Biochemist: Which surface does this nanobody cover on its target, an SRPBCC family protein from Micrococcaceae?

The target sequence is MHRRVEVHGAVSPEVAWTRYERFDAWPGWAPHIRRVEADGEVIHPGARGTVHGPAGLRVPFRIDSVDPARCTWSWTVWVPGSRLILFHDLAAEGTGTRAGVDLDGPAALVAPYAPFTRWPLRRLVRPAGD

The starting nanobody is QVQLVESGGGMVQPGGSLRLSCAASGFTFSNYAMAWVRRAPGKGPEWVSTIRAVENTTYYADSVKGRFTISRDNAKNTLYLQMNSLKPEDTALYYCARFSGITGFESVEGLDYWGQGTQVTVSS

Backbone model:
Amino acid sequence: MHRRVEVHGAVSPEVAWTRYERFDAWPGWAPHIRRVEADGEVIHPGARGTVHGPAGLRVPFRIDSVDPARCTWSWTVWVPGSRLILFHDLAAEGTGTRAGVDLDGPAALVAPYAPFTRWPLRRLVRPAGD
Amino acid sequence: QVQLVESGGGMVQPGGSLRLSCAASGFTFSNYAMAWVRRAPGKGPEWVSTIRAVENTTYYADSVKGRFTISRDNAKNTLYLQMNSLKPEDTALYYCARFSGITGFESVEGLDYWGQGTQVTVSS
């Protein structure tokens, strides 16, 4: 199953990209991520890690691609017996940013998770302190 | 292969200065926090200073604050330690090391690769 989600927000693409590229920034825009363990401080191809979510949920991941010039990156996340592939993009839209994500994986994962992603994406592109 | 090669050690009188360098290869240097660690004769490793990849945030052990300055040049894949006002107790083998993760930057915990070290000797 493939799904795409898009949101718009007021921050510049450069600010949103900084929030994506720093692992320690992820809990600040993605509240379902409580903390991150990862290789290095900045996303890069082949970096591995674990997202720690609510109720002790642990989600292993691998960064697959990073293209700062295009403001795109992709990663694979694993749940028991399965995986989800996410492709993120940012584009300037007016004085702000359009943030998109493409999700690929089993329908049992993609169908419930795709609509949920609007919440962290809106926070990604929202001014600090909102 | 990850490689870290320190240089710039030597003998110096108390109150003198030295600048250590660390050449990094085999990984994307700009993505990782880096540290200097020292080992005095007969002692275990002592964390000295850390510089993060993000915003070049720096941390120092209390024993070196105000005397040592850590820096990095990501274009040259090089880590530096400027050591001023050197004391005999600064005599040690100095190691360049890389952090594997995103926390614990004020200790030797989480350092995954170490250089072979460069000797600093402070004596009259």

Structural biologist: It covers a largely acidic patch: the target's loop from Asp39 to His44, along with Arg22, Phe23, Asp24 and Val36. All three nanobody CDR loops approach target Glu41. The structures are predictions, and every verdict on binding is computed from them rather than measured. Numbering is sequential along each chain, with no antibody scheme.

Biochemist: What does Y32N+R52D+A53D do?

Structural biologist: It is predicted to weaken binding greatly. In the starting binder, Tyr32 lies against target Gly40 and His44, Arg52 forms salt bridges with target Asp24 and Glu41, and Ala53 touches that same glutamate. The mutant has no reliable placement. Its aspartates may be repelled by the acidic patch, but the three changes cannot be separated.

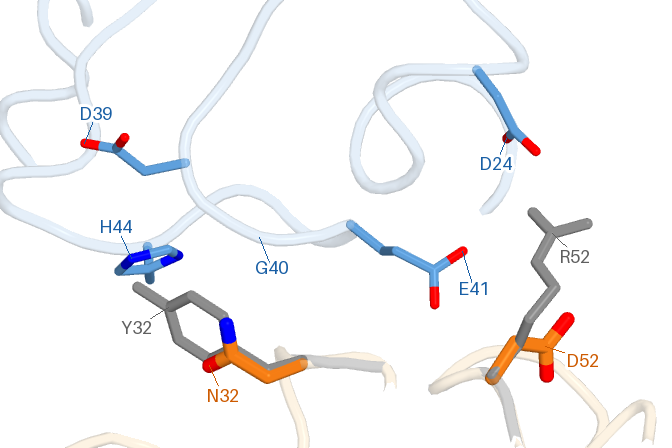
Y32N and R52D, overlaid on the earlier pose near target Asp24, Glu41 and His44, with old side chains gray, new ones orange and target residues blue. Dashes in these pictures mark polar contacts in a single prediction; the text counts only contacts that most of the models share.

Biochemist: And Y32K alone?

Structural biologist: Predicted binding is far worse. The tyrosine's packing and hydrogen bond to target His44 give way to an uncertain pose. I infer that a flexible positive side chain cannot replace the ring, even near acidic residues.

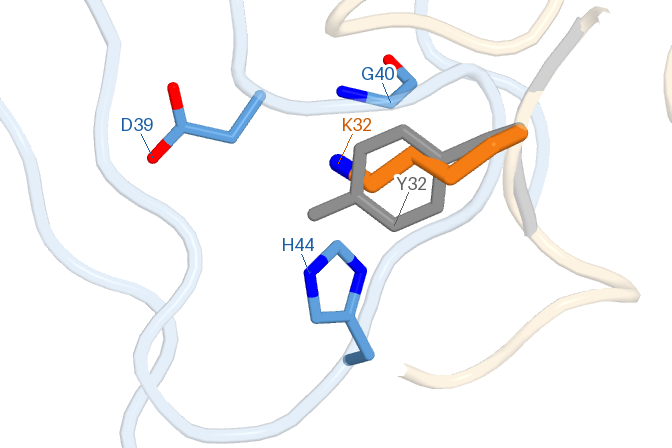
Y32K on the earlier pose, beside target Asp39, Gly40 and His44.

Biochemist: How does N31H fare?

Structural biologist: It is predicted to bind better and becomes the running best. Like asparagine, histidine rests against target Val42 and His44 and makes a backbone-to-backbone hydrogen bond with Glu41. Next door, binder Tyr32 gains a hydrogen bond to target Asp39, so the benefit may be indirect.

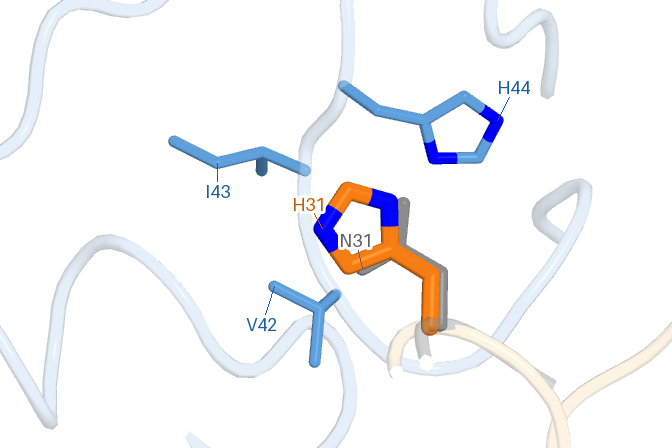
N31H beside target Val42, Ile43 and His44.

Biochemist: What about adding A33G+S100K?

Structural biologist: The pair is predicted to strengthen binding, and both changes are carried forward. Binder Ala33 only grazes target Glu41, whereas glycine hydrogen-bonds to it through the backbone. Binder Lys100 keeps serine's backbone bond to target Gly40 and adds a salt bridge to Asp39, which loses its hydrogen bond with binder Tyr32. Binder Glu55 also settles against target Arg22. Either the extra room or the new charge pairing could be responsible.

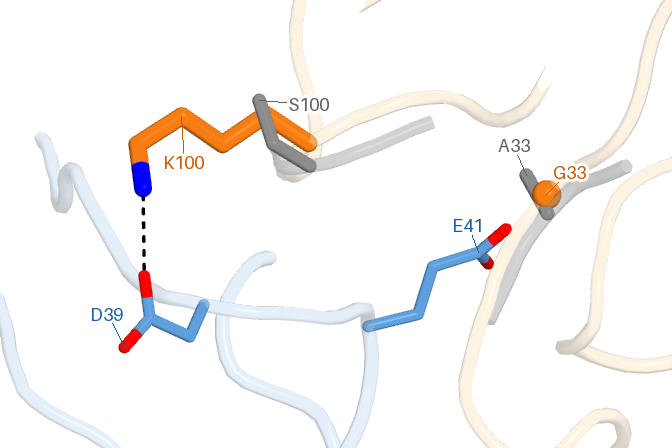
A33G and S100K with target Asp39 and Glu41.

Biochemist: What happens with Y32N+R52S+A53V?

Structural biologist: This mutant is predicted to bind far worse. It removes the ring lying against target Asp39 and Gly40 and the charge paired with Asp24 and Glu41, while enlarging binder residue 53. Its pose is too uncertain to describe new contacts.

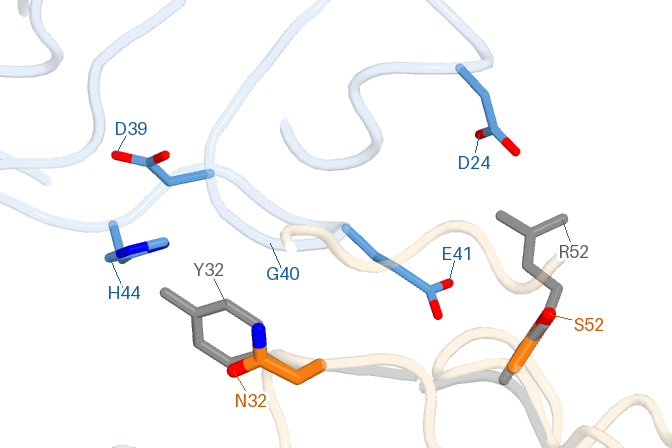
Y32N and R52S on the earlier pose, near target Asp24, Asp39 and Glu41.

Biochemist: And Y32R+R52N+V54G?

Structural biologist: A large weakening is predicted, again without a dependable pose. The same ring and salt bridges go, as does the binder's Val54 side chain, which sits against target Arg22 and Glu41. An arginine at binder position 32 apparently cannot compensate.

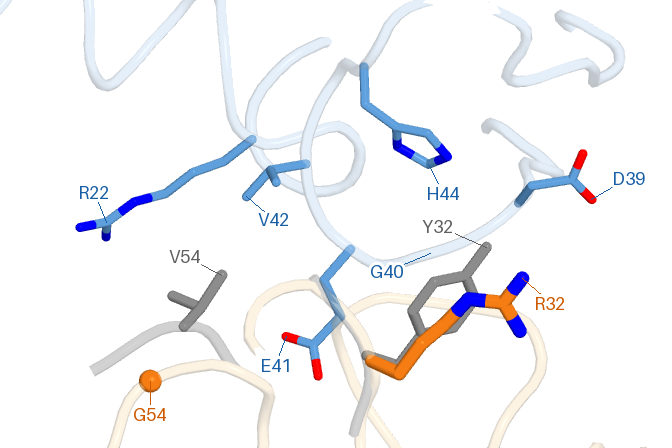
Y32R and V54G on the earlier pose, near target Arg22, Asp39 and Glu41.

Biochemist: What comes of H31T+T103S+E106R?

Structural biologist: It is predicted to bind better, and all three changes join the running best. Binder Thr31 retains histidine's contacts and adds a hydrogen bond to target His44, which binder Thr28 now touches too. Meanwhile, binder Ile102 loses contact with target Phe23 and Val36. Binder positions 103 and 106 make no consistent contact before or after, though replacing glutamate with arginine might suit an acidic surface from a distance. No single change can take the credit.

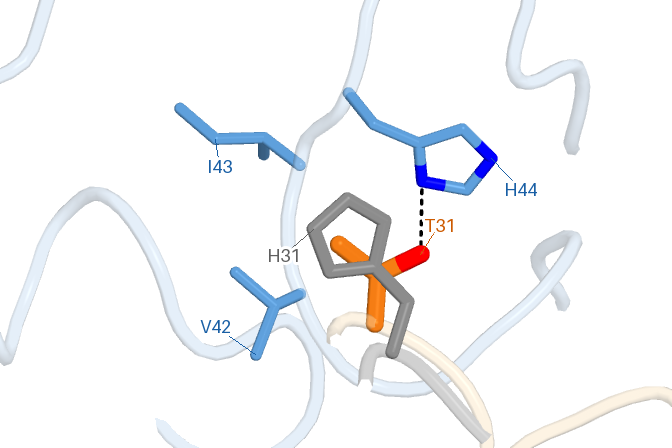
H31T beside target Val42, Ile43 and His44.

Biochemist: What if T31N restores the original residue?

Structural biologist: That is predicted to weaken binding, so threonine stays. Target His44 loses both the hydrogen bond and its contact with binder Thr28, although binder Ile102 regains target Phe23 and Val36. This isolates a preference for threonine over asparagine without establishing its cause.

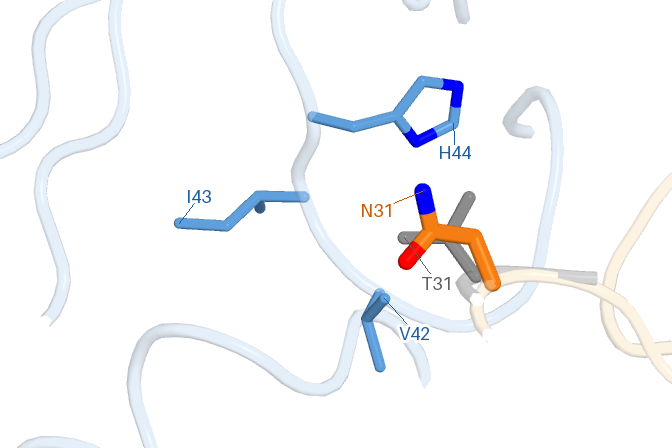
T31N with target Val42, Ile43 and His44.

Biochemist: How about T31H+Y32L+R52Y?

Structural biologist: Binding is predicted to be much worse, and the mutant cannot be placed with confidence. Histidine at binder position 31 is accommodated in an earlier design, so suspicion falls on losing the Tyr32 ring and Arg52 charge, which leucine and tyrosine respectively cannot supply.

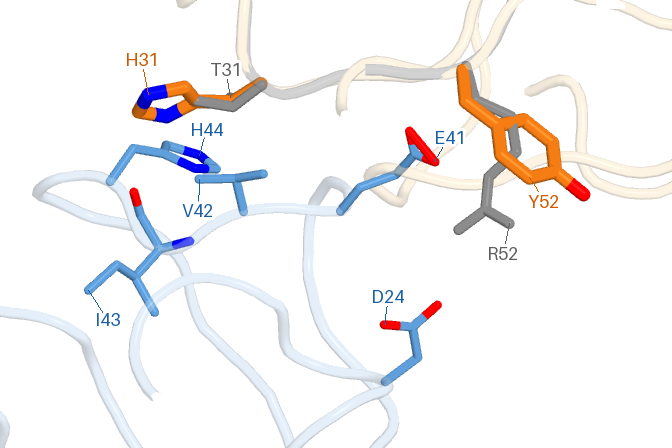
T31H and R52Y on the earlier pose, near target Asp24, Glu41 and His44.

Biochemist: What does R52H+I102S do?

Structural biologist: It is predicted to weaken binding sharply. Binder His52 hydrogen-bonds to target Glu41 but, being mostly neutral, replaces neither salt bridge. Where binder Ile102 lies against target Asp24 and Glu41, the small serine merely brushes Gly40. Binder Val54 also loses its hold on target Glu41. Lost charge and lost packing may both contribute.

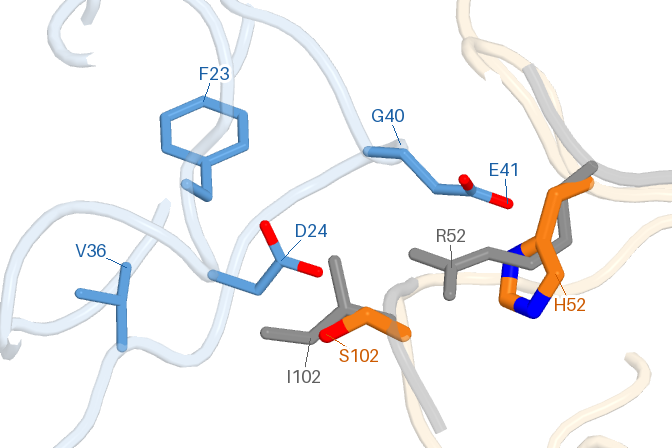
R52H and I102S near target Asp24, Gly40 and Glu41.

Biochemist: And I102Y+F105Y?

Structural biologist: The mutant is predicted to bind worse. Binder Tyr102 keeps isoleucine's contacts, reaches target Phe23 and Val36, and hydrogen-bonds to the latter's backbone. Binder Tyr105 adds a hydrogen bond to target Glu41, which phenylalanine simply touches, while binder Val54 stops packing there. These contacts, mostly gains, do not explain the result.

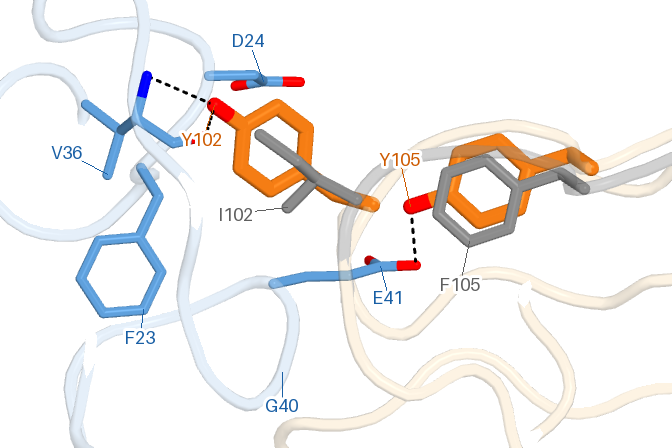
I102Y and F105Y near target Phe23, Asp24, Val36 and Glu41.

Biochemist: What about R52K alone?

Structural biologist: Predicted binding is about the same, and the running best keeps arginine. Lysine preserves the packing and salt bridge with target Glu41 but loses the bridge to Asp24. That suggests the pairing with Glu41 matters more.

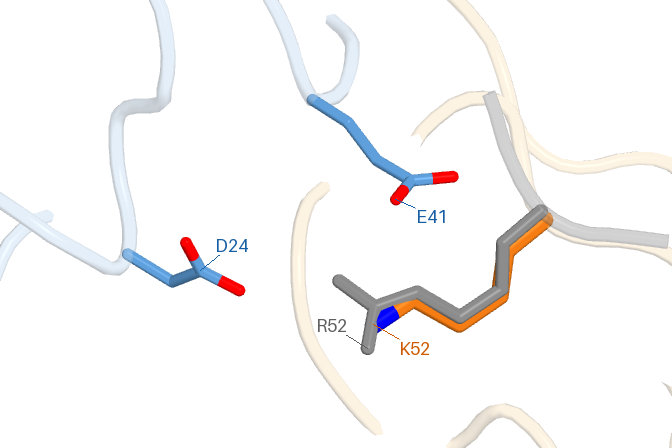
R52K with target Asp24 and Glu41.

Biochemist: How does T31Y compare?

Structural biologist: It leaves predicted binding essentially unchanged, so threonine remains. Tyrosine keeps the backbone bond to target Glu41 and the packing against Val42 and His44, but lacks the hydrogen bond to His44. Its contacts match those of the less favored asparagine, so that bond alone cannot explain the ranking. Perhaps the broad ring compensates.

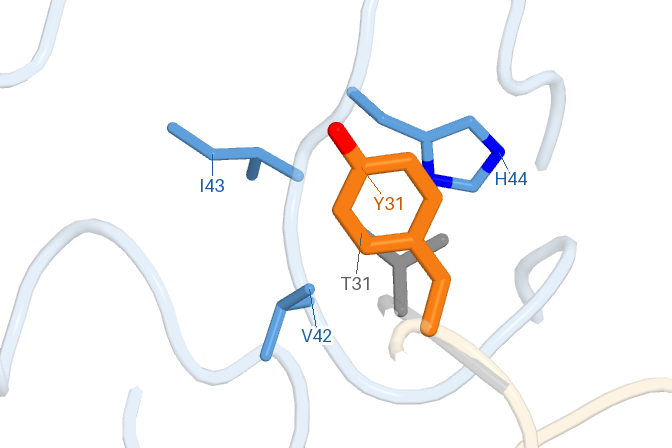
T31Y beside target Val42, Ile43 and His44.

Biochemist: What happens with G101D+I102N+F105Y?

Structural biologist: It is predicted to bind far worse. Binder Asp101, like glycine, only skims the target, but it brings negative charge toward an acidic loop. Binder Asn102 keeps contact with target Glu41 and loses Asp24, while binder Tyr105 still rests on that glutamate. Repulsion and poorer packing are both plausible causes.

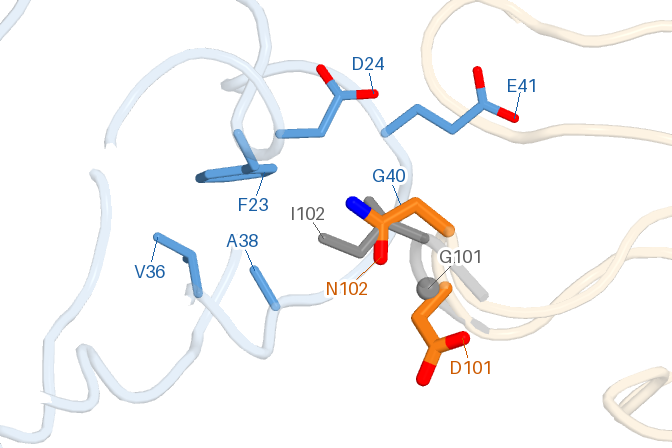
G101D and I102N near target Asp24, Ala38, Gly40 and Glu41.

Biochemist: And T28S?

Structural biologist: No real difference in binding is predicted, and the change is not kept. Either residue touches target His44, so threonine's methyl group seems dispensable. Binder Val54 loses its backbone bond to target Glu41 at no evident cost.

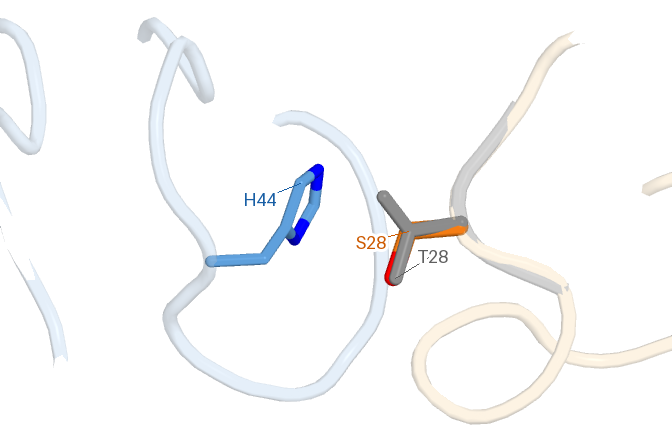
T28S beside target His44.

Biochemist: What does A53G+G101H+I102V do?

Structural biologist: It is predicted to weaken binding greatly. Binder Gly53 keeps the backbone bond to target Glu41 but loses alanine's packing. Binder His101 gains a hydrogen bond to the backbone of target Ala38, and binder Val102 touches the same residues as isoleucine. Trimmed side chains or an altered loop shape might be responsible, but the contacts hardly explain so large a drop.

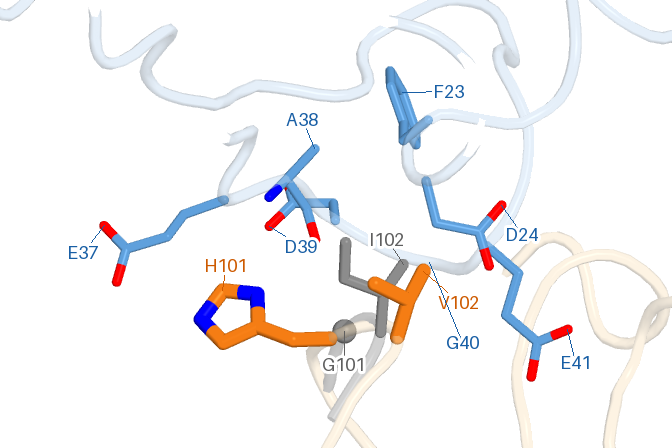
G101H and I102V near target Asp24, Ala38 and Glu41.

Biochemist: Which design comes out best overall?

Structural biologist: The one carrying N31T+A33G+S100K+T103S+E106R relative to the start. It is predicted to bind far better than the starting nanobody, with a confidently modelled interface.

Its sequence is QVQLVESGGGMVQPGGSLRLSCAASGFTFSTYGMAWVRRAPGKGPEWVSTIRAVENTTYYADSVKGRFTISRDNAKNTLYLQMNSLKPEDTALYYCARFKGISGFRSVEGLDYWGQGTQVTVSS

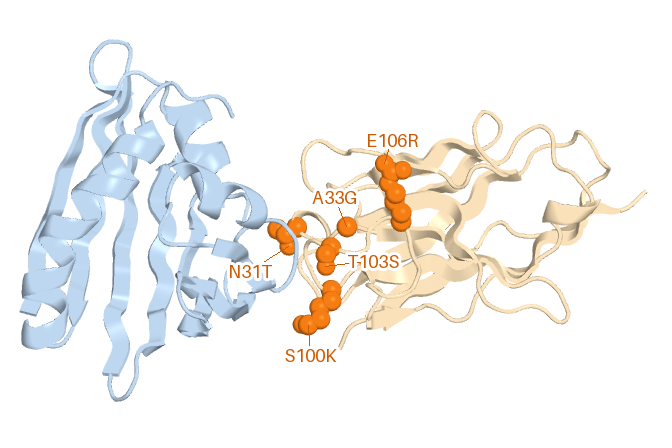
The whole final complex, with the target pale blue, the binder pale orange and side chains that differ from the start as orange spheres.

Biochemist: So what does this target want from a binder?

Structural biologist: The predictions favor surrounding target Glu41 with backbone hydrogen bonds, close packing and a positive partner, either arginine or lysine at binder position 52. Binder Ala53, Val54, Ile102 and Phe105 supply nonpolar packing, and Glu55 pairs with target Arg22. Along the rest of the target's loop, they favor binder Tyr32, threonine or tyrosine at 31 against target Val42 and His44, and binder Gly33 together with Lys100, which reaches target Asp39.

They argue against replacing binder Tyr32, since every mutant lacking it loses a reliable pose. Removing the positive charge at 52, placing acidic residues beside the target's acidic loop and replacing Gly101 or Ile102 in the binder also look unfavorable, though that evidence comes only from combined changes. Extra hydrogen bonds alone do not guarantee stronger predicted binding.